The starting design is a 119-residue nanobody set against a bacterial dinitrogenase iron-molybdenum cofactor biosynthesis domain-containing protein. It lies across the target's strands and the edge of a neighboring helix. All structures and changes in binding described here are computed, and none has been checked by experiment.

Target sequence: MKIAIPLFKERVSPHFGSSSRLLLVETNGRKISQEAKWEVGAGSPVEMARRLVDLGVEKLICGGIQSYCKEWLIKKGLIVVDNQKGAAEEIIRNLLQSER

Starting nanobody: QVQLVESGGGLVQAGGSLRLSCAASGITSSIIVMGWYRQAPGKERELVAGIFTSDGGTYYADSVKGRFTISRDNAKNTVYLQMNSLKPEDTAVYYCAASRGFIFSNAYWGQGTQVTVSS

Modelled complex:
């Protein structure tokens, strides 16, 4: 599964489209196969949403996101888990435990 | 068939510069990321730099940030790694990689090019 988390420092970004960093995670079952933090151009929520679709992201884990972006991403087939807070690595670890 | 051919490696003194090139052939639209790994003797292979083929988003390992720059010539399917302010710790075999996974899962690999930085 291809998962994206917009970052502020090492935490989930409070605001979806304002982040210039993405944590990208690829999983195989309950195991992280790869992860990396990518520098992307800072931009608008629309630019970030388009980037996630172009990258083939399947699940977005984010903080606050405007309804039009969330709805558009869902229409594109992404699973959107919004209103998340805290350390991005902990959220991924907890997700893999519950995906059993 | 994707083929990756690295060039530009060699011996350089500390503080010097090298530019690595990776010529790719057989690239399809399914390749979404290209980049460079390195492996020093006795160490695990590490991702050094990467670039998305779609929008040019980049990744750099903390150890090379500010010194290395990845770039891509879309017309020639060539990826470059400009390495400045080289340190002996940068000594390694550098491998070009291309992948359909956005974090180099199931990547195609080049043969590698040796970079040696002398004090």
């Amino acid at each position: 599964m291809k998962i994206a988390i917009p970052l502020f420092k090492e935490r989930v970004s409070p605001h979806f489209g304002s982040s210039s960093r993405l944590l990208l995670v690829e999983t195989n079952g309950r195991k992280i196969s790869q992860e990396a933090k990518w520098e992307v151009g800072a931009g608008s929520p629309v630019e970030m949403a388009r980037r996630l679709v172009d990258l083939g992201v399947e699940k977005l884990i984010c903080g606050g996101i405007q309804s039009y972006c969330k709805e558009w991403l869902i229409k594109k087939g992404l699973i959107v888990v919004d209103n998340q807070k805290g350390a991005a690595e902990e959220i991924i670890r907890n997700l893999l435990q519950s995906e059993r | 068939q994707v083929q990756l051919v690295e060039s530009g490696g060699g011996l350089v003194q500390a503080g010097g510069s090298l530019r690595l090139s990776c010529a790719a052939s057989g690239i399809t639209s399914s390749i979404i990321v290209m980049g460079w790994y390195r492996q020093a003797p006795g160490k695990e292979r590490e991702l050094v730099a990467g670039i998305f083929t779609s929008d040019g988003g980049t990744y750099y390992a903390d150890s090379v940030k500010g010194r290395f720059t990845i770039s891509r010539d879309n017309a020639k399917n060539t990826v470059y790694l400009q390495m400045n302010s080289l340190k002996p710790e940068d000594t390694a075999v550098y491998y070009c990689a291309a992948s359909r996974g956005f974090i180099f899962s199931n990547a195609y690999w080049g043969q590698g090019t040796q970079v040696t930085v002398s004090s």

Residues are numbered sequentially along each chain, without an antibody numbering scheme. The target's W38 is surrounded by the nanobody's V33 from CDR1 and F52 and Y59 from CDR2. Nearby, the nanobody's D55 and K65 form salt bridges with the target's R51 and E39, and its T58 pairs backbone to backbone with E39. CDR3 covers the target's K2, L24, V25, E26 and Q34. This design is the first lead.

## Design 1: F52→I

The nanobody's F52, in CDR2, rests against the target's L24, W38 and L55. With isoleucine in its place, the modelled interface improves, and F52→I is carried forward.

I52 keeps W38 and L55 but lets go of L24. In CDR3, F102 gains contact with the target's E26 and F104 with W38, while V33 loosens from W38 and the K65 salt bridge disappears. A smaller hydrophobic side chain may let the loops settle more comfortably around the tryptophan.

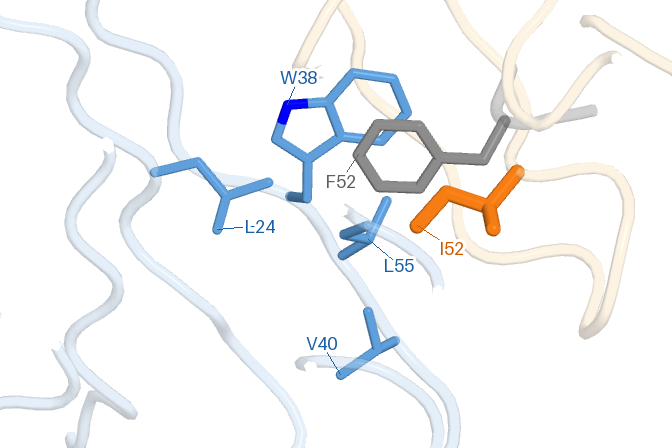
F52→I near the target's L24, W38 and L55, with the old side chain gray, the new one orange and target residues blue. Each close-up shows one of several predicted models, with close polar atoms joined by dashes; a bond that most other predictions lack is treated as absent in the text.

## Design 2: I52→V

Valine shortens the I52 side chain, which touches the target's W38 and L55, by one carbon. This is predicted to diminish binding sharply, and the current lead stays.

No reliable binding pose emerges. Valine may be too short to fill the hydrophobic space between those target residues.

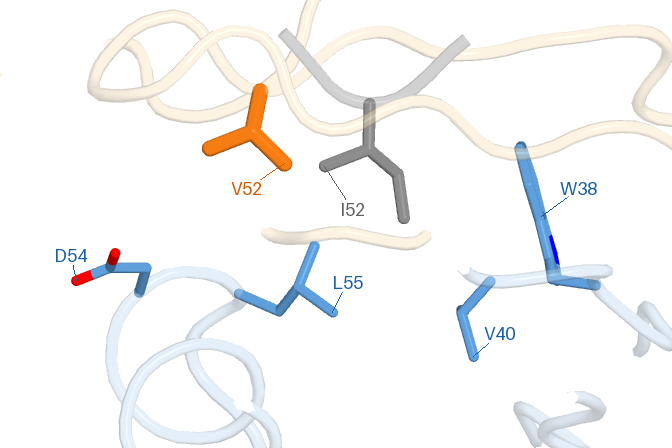
I52→V beside the target's W38, V40 and L55.

## Design 3: G50→K

G50, at the start of the nanobody's CDR2, only grazes the target's W38. With lysine here, the modelled interface deteriorates badly.

The complex has no dependable arrangement to inspect. A long, charged side chain probably finds neither room nor a partner beside the tryptophan.

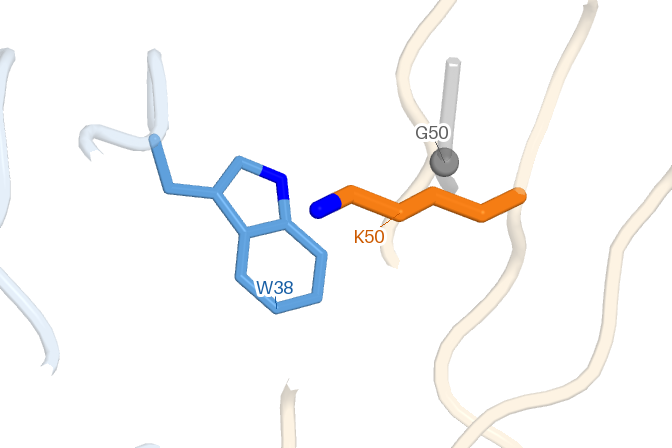
G50→K next to the target's W38.

## Design 4: G57→Y

Another CDR2 glycine, G57, lies lightly against the target's W38, E39 and V40. Tyrosine brings a steep fall in predicted binding.

The variant's placement is uncertain. Since the neighboring T58 hydrogen-bonds to the target's backbone, a ring here could push apart chains that need to lie close.

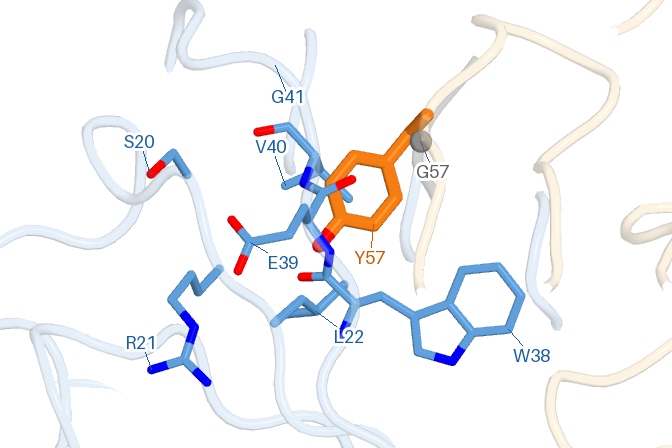
G57→Y laid onto the earlier design's pose, near the target's R21, W38, E39 and V40.

## Design 5: I103→R

In CDR3, I103 sits against the target's L24 and Q34. Substituting arginine is predicted to diminish binding, so isoleucine remains.

R103 finds no lasting partner. Its neighbors suffer too: F102 loses the target's V57, F104 loses W38, and S105 loses its hydrogen bond to E26. A charged side chain seems poorly suited to the surface around L24, and may unsettle the loop.

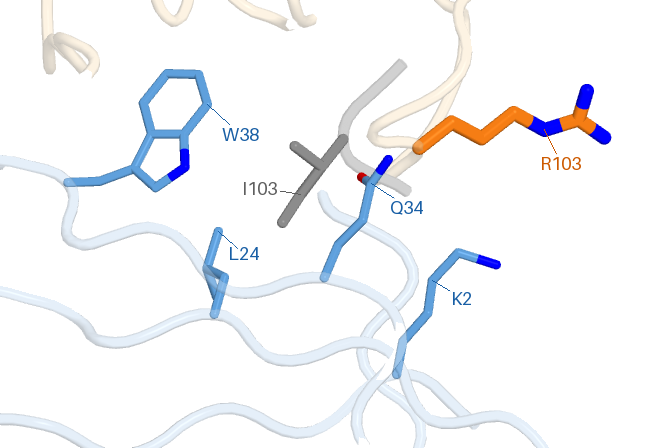
I103→R with the target's K2, L24, Q34 and W38.

## Design 6: Y59→E

The ring of Y59, in CDR2, covers the target's A36 and W38. When it becomes glutamate, the modelled interface deteriorates.

E59 reaches W38 but not A36. Although V33 gains contact with W38 and I103 with the target's E35, CDR3 loses its contacts with V57 and W38 and its hydrogen bond to E26. Glutamate probably cannot replace the broad, flat surface of tyrosine.

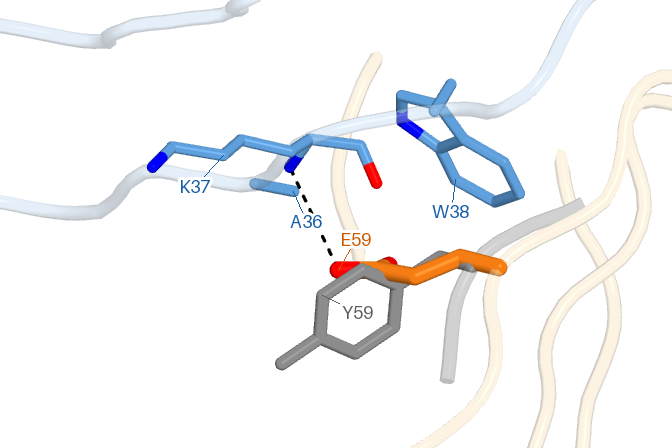
Y59→E beside the target's A36, K37 and W38.

## Design 7: G50→T

Threonine puts a small polar branch on the nanobody's G50, at the fringe of the target's W38. Predicted binding drops heavily, and the current lead is unchanged.

The nanobody cannot be placed with confidence. Because threonine is uncharged, lysine's charge is unlikely to be the whole explanation at this position. Space looks like the shared problem.

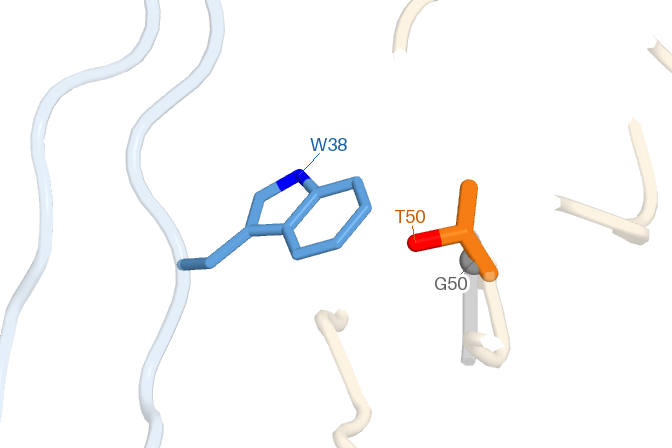
G50→T next to the target's W38.

## Design 8: S105→P

S105, in CDR3, makes a hydrogen bond to the target's E26. The modelled interface deteriorates severely with proline.

No trustworthy pose results. Proline removes both the hydroxyl and the backbone NH and restricts the backbone's angles, so it may disturb the loop's shape as well as its bonding.

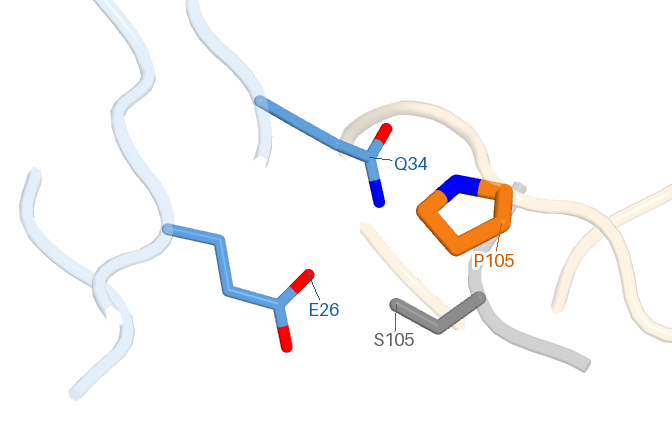
S105→P laid onto the earlier design's pose, near the target's E26 and Q34.

## Design 9: G50→L

Leucine offers a hydrophobic side chain where the nanobody's G50 just brushes the target's W38. The substitution is predicted to diminish binding greatly.

Again the pose is unresolved. Charged, polar and hydrophobic replacements have now fared alike, suggesting that glycine matters for the room it leaves or the backbone shape it allows.

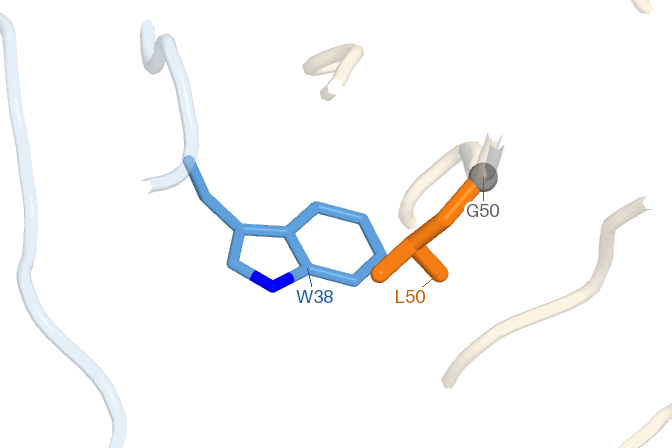
G50→L laid onto the earlier design's pose, beside the target's W38.

## Design 10: S105→R

Arginine replaces the CDR3 serine that hydrogen-bonds to the target's E26. Predicted binding weakens, and S105 is kept.

R105 does lie against E26 and form a salt bridge with it, and V33 regains the target's W38. However, F102 loses its own contact with E26. The larger side chain may displace a useful neighbor, and an exposed salt bridge often earns little because both partners must shed water.

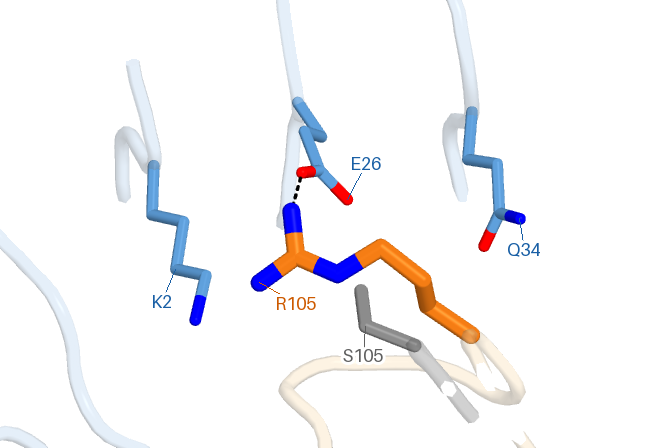
S105→R with the target's K2, E26 and Q34.

## Design 11: G57→I

The nanobody's G57, which skims the target's W38, E39 and V40, becomes isoleucine. The modelled interface deteriorates dramatically.

As with tyrosine, there is no convincing pose. The likely common cause is added bulk close to the target's strand, or the loss of glycine's freedom to turn.

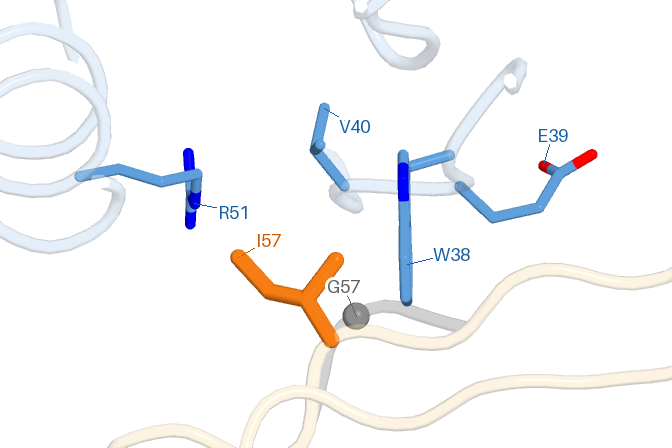
G57→I near the target's W38, E39, V40 and R51.

## Design 12: V33→T

In the current lead, V33 of CDR1 makes only glancing contact with the target's W38. Threonine, similar in shape but bearing a hydroxyl, is predicted to boost binding. V33→T joins F52→I in the lead.

T33 lightly touches the target's W38 and L55. The clearer changes are elsewhere: I32 meets the target's D54, and F104 moves from W38 to Q34 and A36. No hydrogen bond from T33 to the target appears, so the benefit may come from a small resettling of the loops.

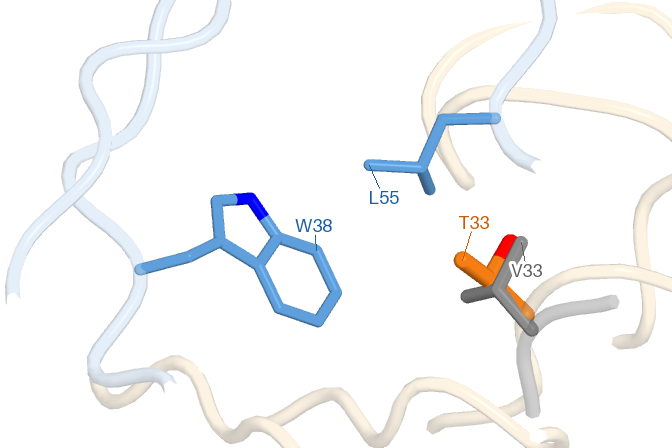
V33→T beside the target's W38 and L55.

## Design 13: T33→R

The nanobody's new T33, at the edge of the target's W38 and L55, is exchanged for arginine. A large loss of predicted binding follows, and threonine stays.

The variant has no well-defined pose. Both valine and threonine are accommodated here, which suggests a compact site with little tolerance for a long, charged side chain.

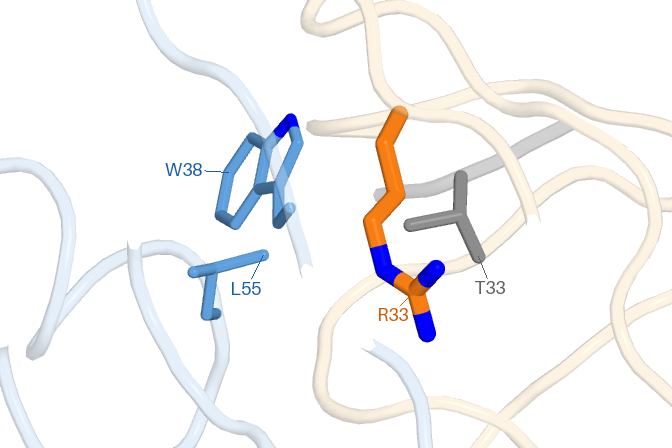
T33→R beside the target's W38 and L55.

## Design 14: G101→M

G101 in CDR3 makes faint contact with the target's L55. With methionine, the modelled interface deteriorates, so the glycine is retained.

M101 only brushes the target's K2 and L55, and the contacts do not explain the decline. The loop may lose useful flexibility without gaining real packing.

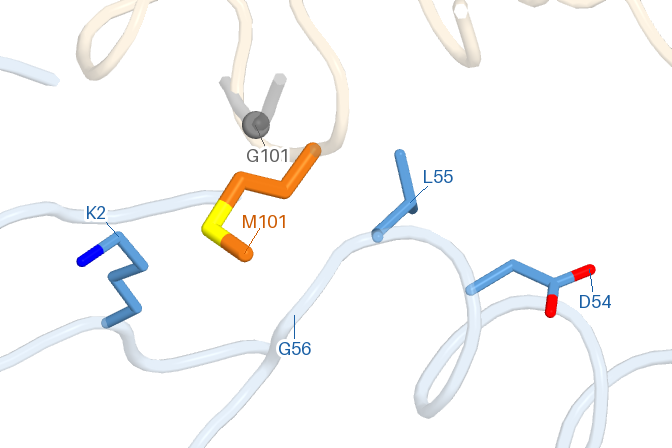
G101→M near the target's K2, D54, L55 and G56.

## Design 15: S99→G

S99, near the base of CDR3, has no persistent contact with the target. Trimming it to glycine is predicted to boost binding, and the current lead becomes V33→T/F52→I/S99→G.

G99 also stays clear of the target, and no contact change accounts for the gain. Possibly the extra backbone freedom helps CDR3 take up its bound shape.

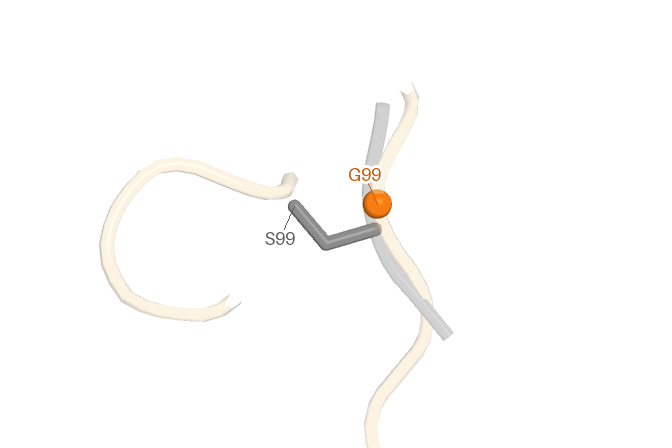
S99→G, with no target residue close enough to be drawn.

## Design 16: I52→P

Proline takes the place of the nanobody's I52, which is tucked against the target's W38 and L55. The modelled interface deteriorates drastically.

No credible pose is found. Like valine, proline has less reach than isoleucine or phenylalanine, and it may also distort the CDR2 backbone.

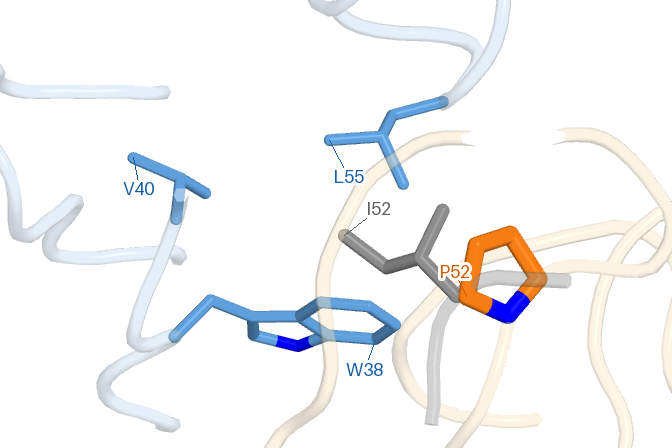
I52→P with the target's W38, V40 and L55.

## Design 17: D55→W

D55 in CDR2 forms a salt bridge with the target's R51. Tryptophan here is predicted to diminish binding substantially, leaving the current lead in place.

W55 spreads over the target's V40, R51 and L55, while T33 gains packing with W38 and I103 with E35 and A36. But the salt bridge is gone, and F102 loses both its backbone hydrogen bond to the target's L55 and its contact with V57. The added surface apparently cannot repay those specific interactions.

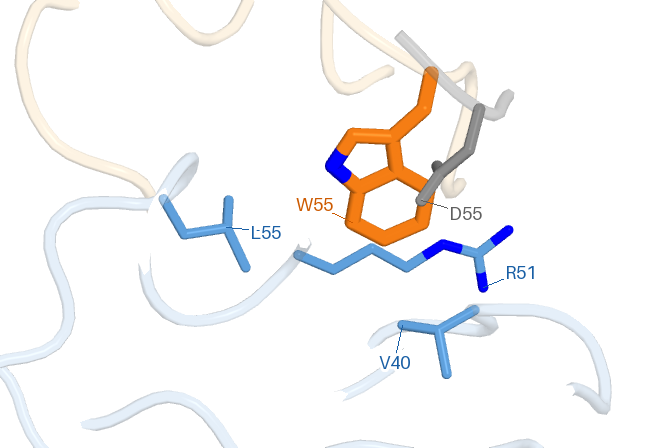
D55→W against the target's V40, R51 and L55.

## Design 18: Y59→V

In the current lead, the nanobody's Y59 stretches across the target's A36, K37 and W38. Changing it to valine cuts predicted binding sharply.

V59 holds only W38, and a regained hydrogen bond from S105 to the target's E26 does not compensate. Glutamate also gave up A36, so the position seems to need tyrosine's breadth, with hydrophobicity alone being insufficient.

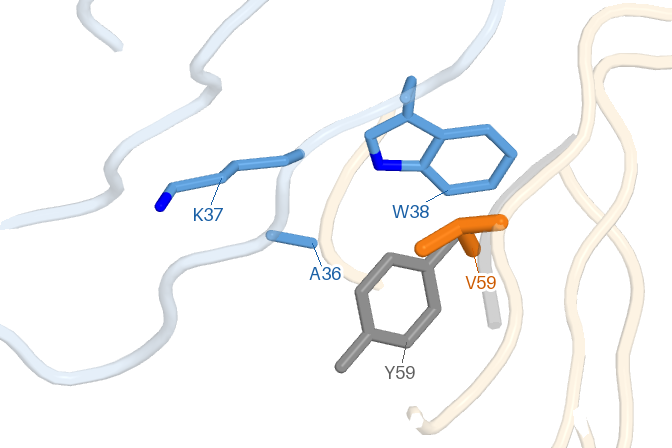
Y59→V beside the target's A36, K37 and W38.

## The final design and the target's preferences

The best design overall is design 15, V33→T/F52→I/S99→G. Its predicted binding is far better than that of the start, though confidence in the modelled interface is only moderate.

Final nanobody: QVQLVESGGGLVQAGGSLRLSCAASGITSSIITMGWYRQAPGKERELVAGIITSDGGTYYADSVKGRFTISRDNAKNTVYLQMNSLKPEDTAVYYCAAGRGFIFSNAYWGQGTQVTVSS

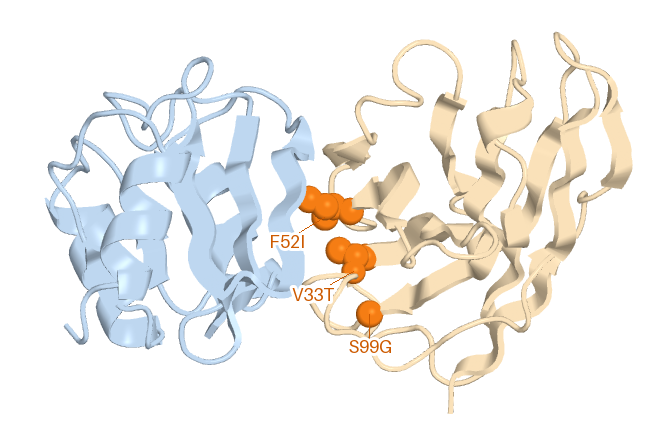
The whole final complex, with the target pale blue, the nanobody pale orange and the side chains that differ from the start as orange spheres.

The predictions favor close hydrophobic packing around the target's W38 and L55. On the nanobody, isoleucine is the best residue tried at 52, and a broad tyrosine at 59 covers the target's A36 through W38. Position 33 suits a compact side chain, preferably threonine. CDR2 also supplies polar anchors: an acidic D55 for the target's R51, and the backbone of T58 for E39.

In CDR3, F102 lies against the target's K2, L24, L55 and V57 and hydrogen-bonds to the backbone of L55. The target's Q34 meets F104 and hydrogen-bonds to the framework's Y37. These nanobody residues were never varied, so their importance is inferred from contacts alone, as is a possible repulsion between the nanobody's K65 and the target's R21.

The predictions also favor glycine at nanobody positions 50, 57, 99 and 101. They argue against shortening 52 or 59, putting proline at 52 or 105, putting arginine at 33, 103 or 105, and trading the D55 salt bridge for bulk.